# Side-chain changes in a minibinder against a bacterial carbonic anhydrase

This site on a bacterial carbonic anhydrase poses a problem of mixed chemistry. A helix and a neighboring strand present leucine, valine and cysteine around a histidine, and charged side chains border the patch. A binder has to cover the nonpolar surface while leaving those charges with partners or access to water.

Target sequence: MRFCTVINCMDGRVQLPVIQYLQNRFNCEYVDVISEPGPNRILAEQTDSTLIASILSRLTISVDKHQSRQIAVVGHHDCAGNPVSKETQLEHLHKAVQFIARRYPEHTVIGLWVDENWRVEEVC

Starting binder, a helical protein of 65 residues: QRVQELSVEEFARLAEEFYRRHGEESEEMRDGAAMFEMYRRSRSEDFRDYLRRLLREQIAEYLRQ

This is the structural model for those sequences.
Amino acid sequence: MRFCTVINCMDGRVQLPVIQYLQNRFNCEYVDVISEPGPNRILAEQTDSTLIASILSRLTISVDKHQSRQIAVVGHHDCAGNPVSKETQLEHLHKAVQFIARRYPEHTVIGLWVDENWRVEEVC
Amino acid sequence: QRVQELSVEEFARLAEEFYRRHGEESEEMRDGAAMFEMYRRSRSEDFRDYLRRLLREQIAEYLRQ
Repeated sequence: MRFCTVINCMDGRVQLPVIQYLQNRFNCEYVDVISEPGPNRILAEQTDSTLIASILSRLTISVDKHQSRQIAVVGHHDCAGNPVSKETQLEHLHKAVQFIARRYPEHTVIGLWVDENWRVEEVC
Repeated sequence: QRVQELSVEEFARLAEEFYRRHGEESEEMRDGAAMFEMYRRSRSEDFRDYLRRLLREQIAEYLRQ
């Protein structure tokens, strides 16, 4: 059984699109989900150290217990937890992906954008 | 000619040569080189636009020295 991990928004509109994208992209049967409101902002801004530590703790469980080696971070259109322009969300996504990749240097880390039609684009 | 005036294709050629020459000079330049690799890899035009702006600024700043 193969697992990957996603740090995704809690928004219900992006759950199935992202899971289905990752199952195909990484050829994994299961996707462990770490859910936050606007996780690209949270990881990019680095202002809530307790929340970031919690995200990383859950990510480490997925990596250690499920042997996940492939991780995605998600930003999306119309995100209540990150109500800024797409350009700003992409800046947050870039920084979030870098932050995770530095801490998991032997893992694949990608950034996903979910557009206004709820379609997934791998941006980085 | 100014870096901000280059076409997308001209910029890509300049940036490739620039980071080949300077990409290991400092932590800032290593970060820029990694960003350029991310730019080359991305198929998202919006994300490429974002990175291109950052890369143009870094190169322009370096050349002003």

The binder meets the target through helix 2, helix 3 and the loop between them. All structures and effects on binding here are computed, and none is measured. Each trial makes one change to the reference, the best design so far, which at first is the starting binder.

## Trial 1: D46F

D46F, in binder helix 3, has a negative predicted effect. Asp46 lies against target Lys86 and forms a salt bridge with it, while the variant has no reliable predicted placement on the target. Phenylalanine is larger and uncharged, so both added bulk and the missing charge could contribute.

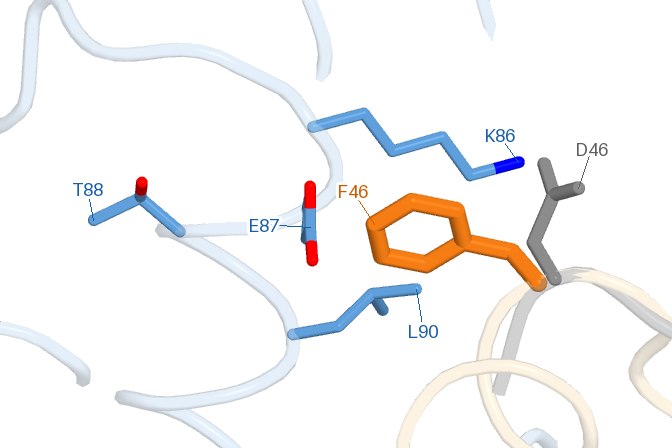
D46F overlaid on the reference pose, with the old side chain in gray, the new one in orange, and target Lys86, Glu87, Thr88 and Leu90 in blue. The close-ups each come from a single predicted structure, whose polar contacts are dashed; the discussion ignores those that don't recur across predictions.

## Trial 2: R53M

The predicted effect of R53M is negative. Arg53, further along binder helix 3, forms a salt bridge with target Glu87. Methionine keeps a long, flexible side chain but cannot pair with a carboxylate. That is a plausible cause, though the variant's position on the target is uncertain.

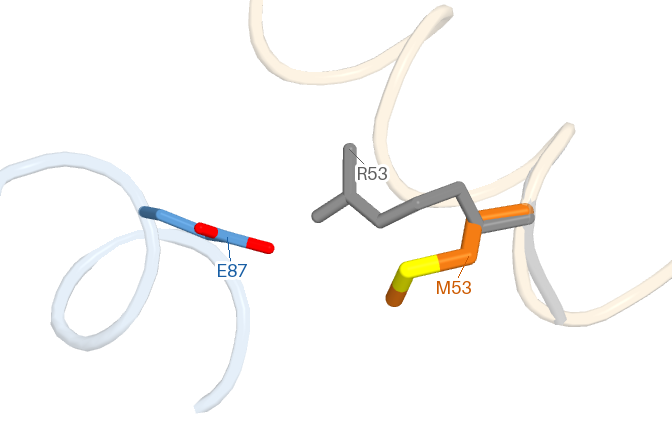
R53M overlaid on the reference pose, beside target Glu87.

## Trial 3: D31Y

For D31Y, in binder helix 2, the predicted effect is negative. Asp31 pairs with target Arg102, and the tyrosine variant yields no dependable complex. Tyrosine can form hydrogen bonds, but it probably makes a poor substitute for a negative charge facing arginine.

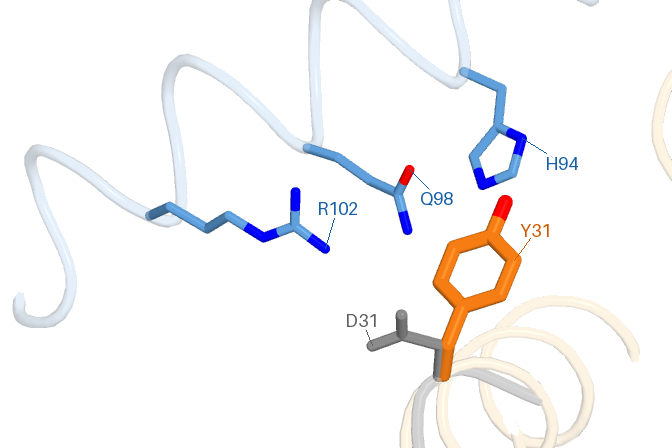
D31Y overlaid on the reference pose, with target His94, Gln98 and Arg102.

## Trial 4: F47L

F47L comes out negative in the prediction. From binder helix 3, Phe47 spans target Leu90 and His94 on the helix and Val123 and Cys124 on the strand. The variant cannot be placed reliably. Leucine is also hydrophobic, which suggests that the ring's size or flat shape matters.

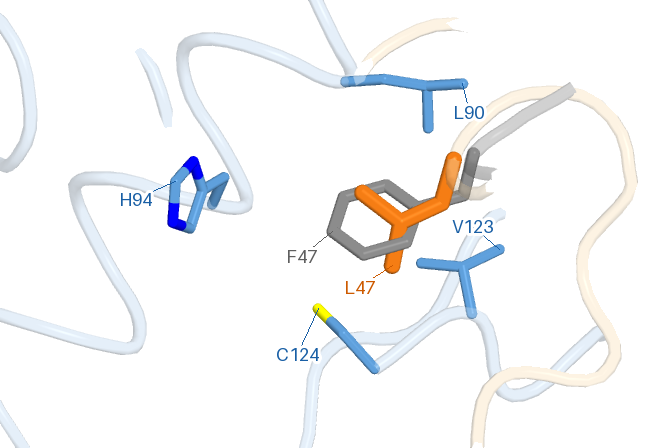
F47L overlaid on the reference pose, among target Leu90, His94, Val123 and Cys124.

## Trial 5: A34E

A34E, in binder helix 2, has a positive predicted effect. Ala34 makes no lasting contact with the target, whereas Glu34 reaches target Arg102 and forms a salt bridge. Sitting one helical turn from binder Asp31, it probably enlarges the acidic patch that holds this arginine. The A34E variant becomes the reference.

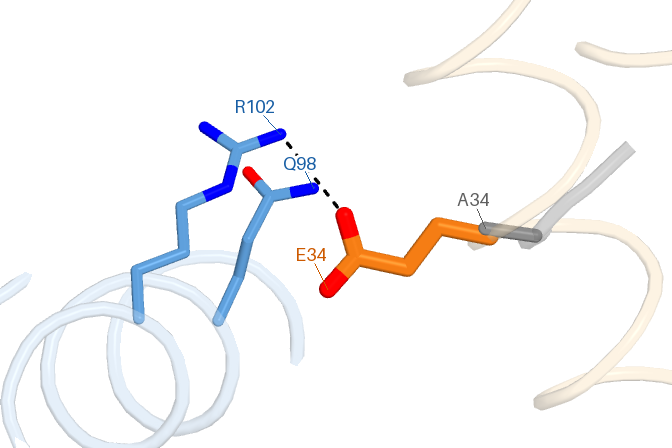
A34E with target Gln98 and Arg102.

## Trial 6: Y50V

The predicted effect of Y50V, in binder helix 3, is positive. Tyr50 rests against target Glu91 and His94 and hydrogen bonds to the histidine. Val50 instead touches target Glu87, Leu90 and Glu91.

Elsewhere, binder Asp31 gains a backbone hydrogen bond with target Gln98, binder Met38 meets target Val97, and binder Arg53 adds a salt bridge to target Glu91. The smaller side chain may let the helices settle into a better fit, outweighing the lost hydrogen bond. Y50V is carried forward with A34E.

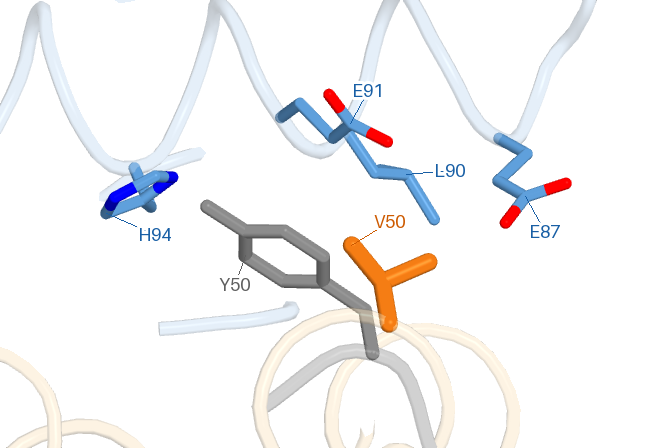
Y50V with target Glu87, Leu90, Glu91 and His94.

## Trial 7: R53K

R53K is about neutral in its predicted effect. Binder Arg53 pairs with target Glu87 and Glu91, while Lys53 pairs only with Glu87. Read alongside R53M, this suggests that positive charge matters more here than arginine's particular shape. The reference keeps arginine.

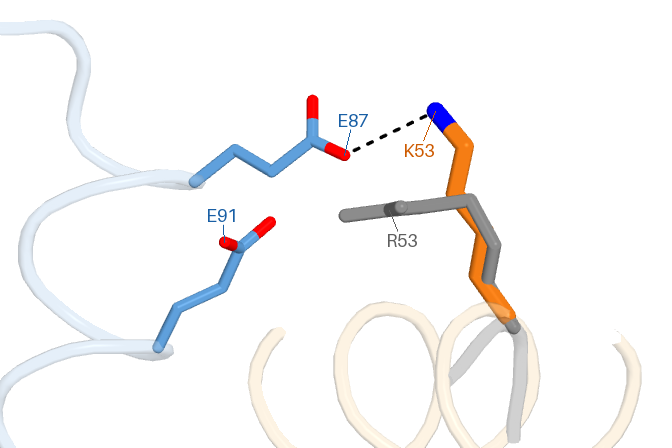
R53K with target Glu87 and Glu91.

## Trial 8: F47E

With F47E, the predicted effect is strongly negative. Binder Phe47 covers target Leu90, His94, Val123 and Cys124, and no trustworthy arrangement emerges with glutamate in its place. A carboxylate on this largely nonpolar patch would probably shed water with little compensation.

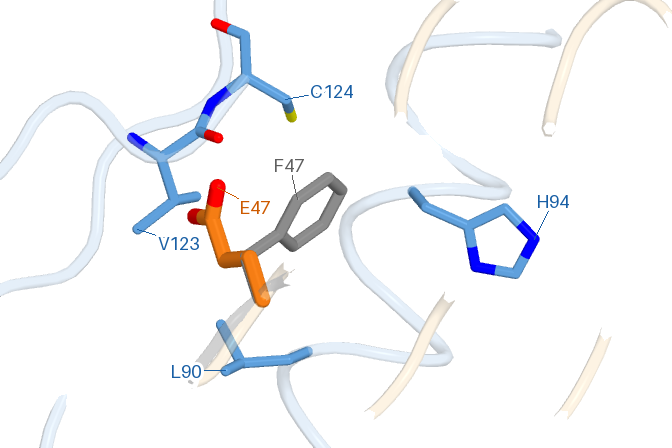
F47E overlaid on the reference pose, among target Leu90, His94, Val123 and Cys124.

## Trial 9: F47L with A34E and Y50V present

Repeated on the current reference, F47L has a strongly negative predicted effect. Binder Phe47 touches the same target residues as before, and the leucine variant's placement is again uncertain. The intervening changes apparently do not relieve the need for the ring.

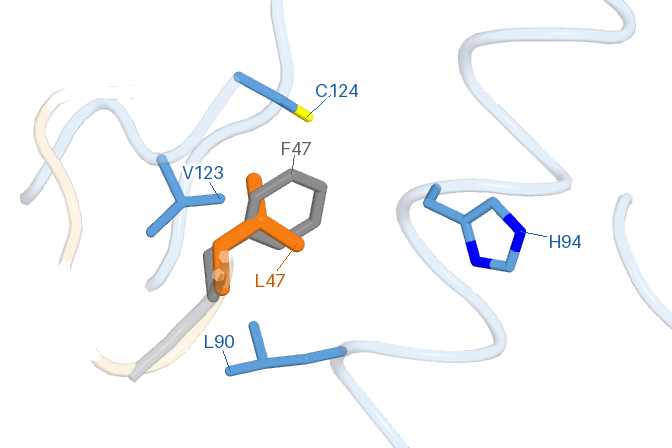
F47L overlaid on the updated reference pose, among target Leu90, His94, Val123 and Cys124.

## Trial 10: M38F

M38F, in binder helix 2, is strongly negative in the prediction. Met38 fits against target His94, Val97 and Cys124, but the variant's contacts cannot be assigned with confidence. Methionine can bend to follow an uneven surface, which a rigid ring may be unable to do.

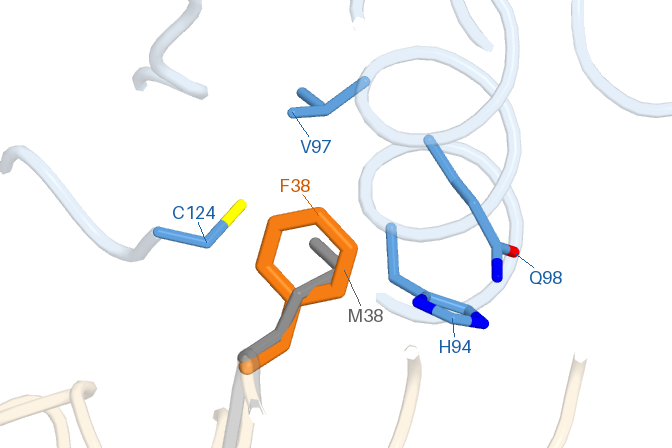
M38F with target His94, Val97, Gln98 and Cys124.

## Trial 11: D46A

The predicted effect of D46A is strongly negative. Alanine cannot form the salt bridge that binder Asp46 makes with target Lys86, and the modelled complex becomes unreliable. Since a small neutral residue and a large one both do worse here, the missing carboxylate is a likelier explanation than crowding.

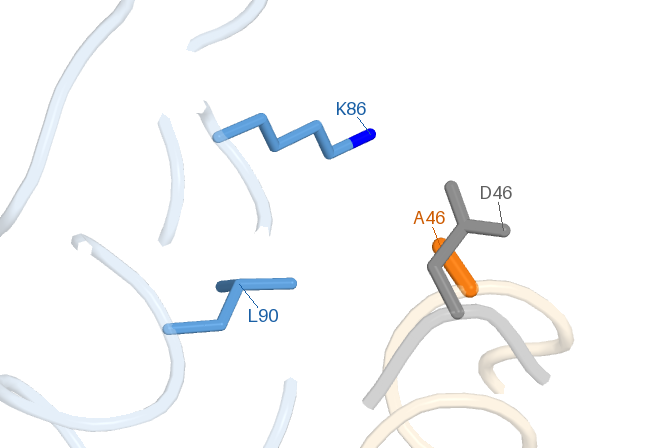
D46A with target Lys86 and Leu90.

## Trial 12: S44K

S44K, in the binder's loop, has a large negative predicted effect. Ser44 hydrogen bonds to target Glu121 and sits against target Val123. Lysine might seem a natural partner for glutamate, yet the variant finds no convincing placement. Its side chain may be too long where the loop approaches the strand.

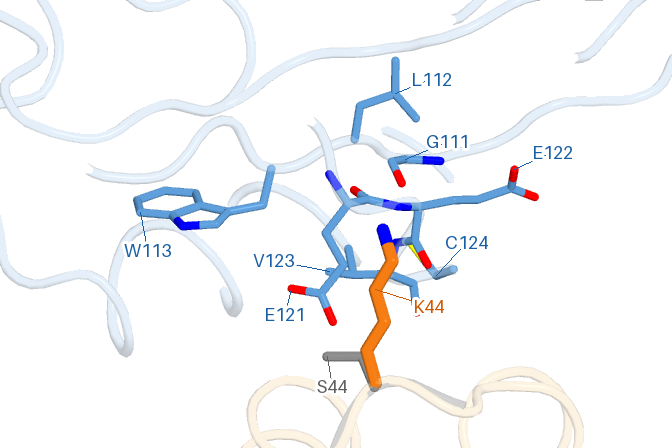
S44K overlaid on the reference pose, with target residues including Trp113, Glu121, Val123 and Cys124.

## Trial 13: F11L

For F11L, in binder helix 1, the predicted effect is strongly positive. Neither Phe11 nor Leu11 makes a persistent target contact, and the only interface difference is that binder Met38 leaves target Cys124. The contacts do not explain the gain, although altered packing within the binder is a possibility. F11L joins the reference.

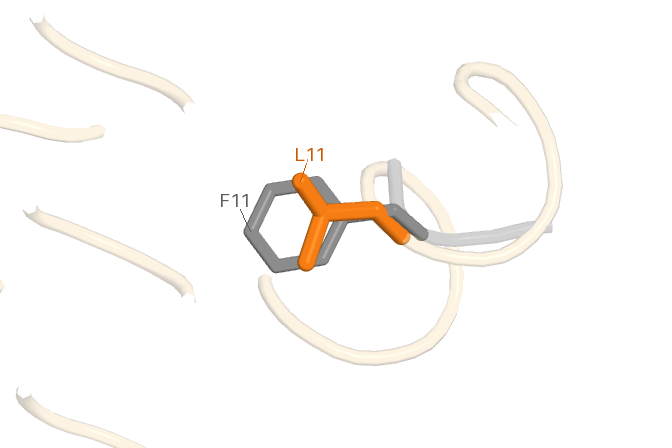
F11L, with no target residue close enough to be drawn.

## Trial 14: E45P

The predicted effect of E45P is roughly neutral. Neither side chain engages the target steadily. The position lies at the start of binder helix 3, where proline's lack of a backbone NH usually costs little, and this may explain the tolerance. The reference retains Glu45.

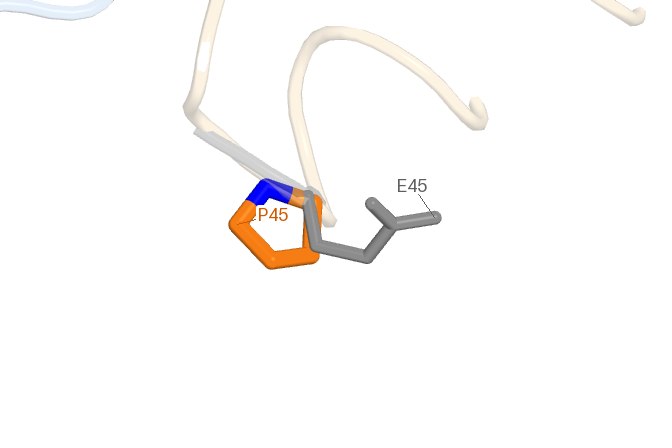
E45P, with no target residue near enough to appear.

## Trial 15: D49R

D49R, in binder helix 3, brings a positive predicted effect. Asp49 has no sustained target contact, and Arg49 only grazes target Glu87, while binder Arg53 loses its salt bridge to that glutamate. Direct contacts thus explain little. Reversing the charge near target Glu87 and Glu91 may improve longer-range electrostatics. D49R is carried forward.

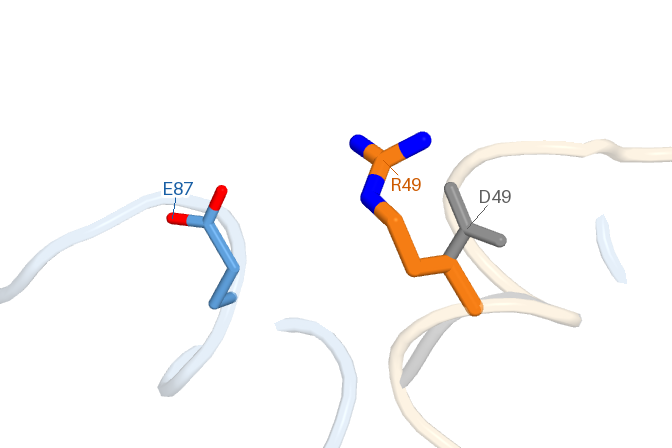
D49R with target Glu87.

## Trial 16: L51N

L51N has a strongly negative predicted effect. Leu51, in binder helix 3, lies against target His94, which Asn51 scarcely reaches. Binder Phe47 also loses contact with target Leu90, although binder Met38 regains target Cys124. A smaller, polar residue probably disturbs the hydrophobic cluster around the histidine.

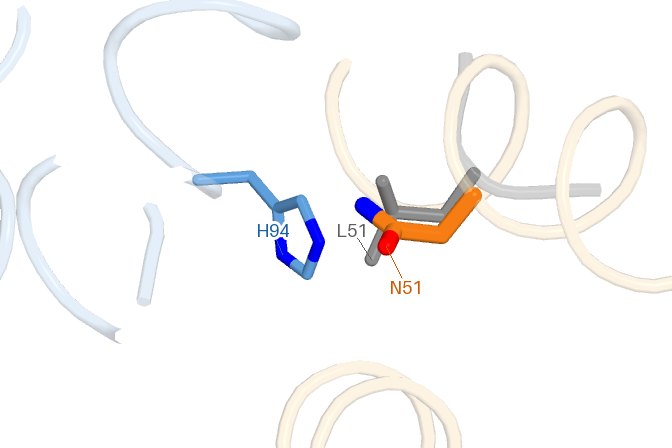
L51N with target His94.

## Trial 17: M38L

For M38L, the prediction is a large negative effect. Binder Met38 now touches target His94, Val97 and Gln98, whereas Leu38 touches only target Cys124. Binder Asp31 loses its backbone hydrogen bond with target Gln98, and binder Glu34 stops resting on that glutamine. Binder Ser42 also loses its hydrogen bond to the backbone of target Val123.

Together with M38F, this suggests that a slender, unbranched side chain helps seat helix 2 and the loop.

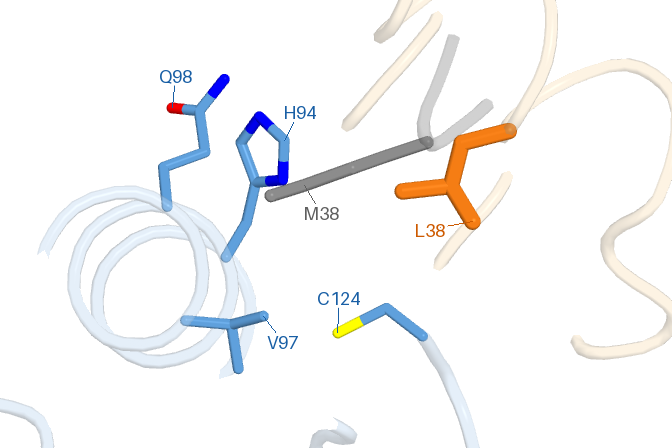
M38L with target His94, Val97, Gln98 and Cys124.

## Trial 18: F47R

The predicted effect of F47R is strongly negative. The change removes the binder ring that covers target Leu90, His94, Val123 and Cys124, leaving the complex poorly defined. Arginine has size and a flat end group, but its charge is probably costly to bury here.

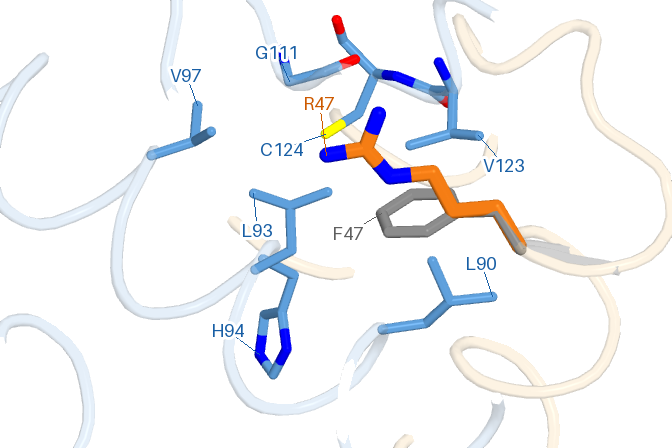
F47R overlaid on the reference pose, with target residues including Leu90, His94, Val123 and Cys124.

## The resulting design

The best design in the series carries F11L, A34E, D49R and Y50V. Their combined predicted effect relative to the start is strongly positive, and the interface is modelled with confidence.

Final sequence: QRVQELSVEELARLAEEFYRRHGEESEEMRDGAEMFEMYRRSRSEDFRRVLRRLLREQIAEYLRQ

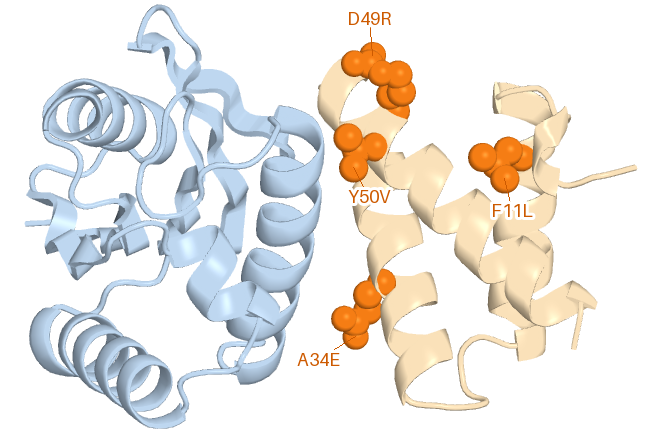
The final complex, with the target in pale blue, the binder in pale orange, and the side chains changed by F11L, A34E, D49R and Y50V as orange spheres.

## What this target wants from a binder

The predictions favor a carefully shaped hydrophobic center around target His94. On the binder, that means an aromatic ring at Phe47, a flexible chain at Met38, a nonpolar side chain at Leu51 and compact Val50 in place of tyrosine.

Around this center, they favor complementary charges. Binder Asp31 and Glu34 face target Arg102, joined in the final model by binder Glu27, which no trial tests. Binder Asp46 pairs with target Lys86, and positive charges at binder positions 49 and 53 suit the region of target Glu87 and Glu91. In the binder's loop, small Ser44 and the untested Ser42 supply hydrogen bonds to the target strand. Away from the interface, leucine is preferred over phenylalanine at binder position 11, for reasons the contacts leave open.

The binder changes that the predictions argue against are removing the charge at 31, 46 or 53, placing leucine or a charge at 47, using leucine or phenylalanine at 38, and introducing asparagine at 51 or lysine at 44. At positions 38 and 47, hydrophobicity alone appears insufficient, and the side chain also needs a shape that fits.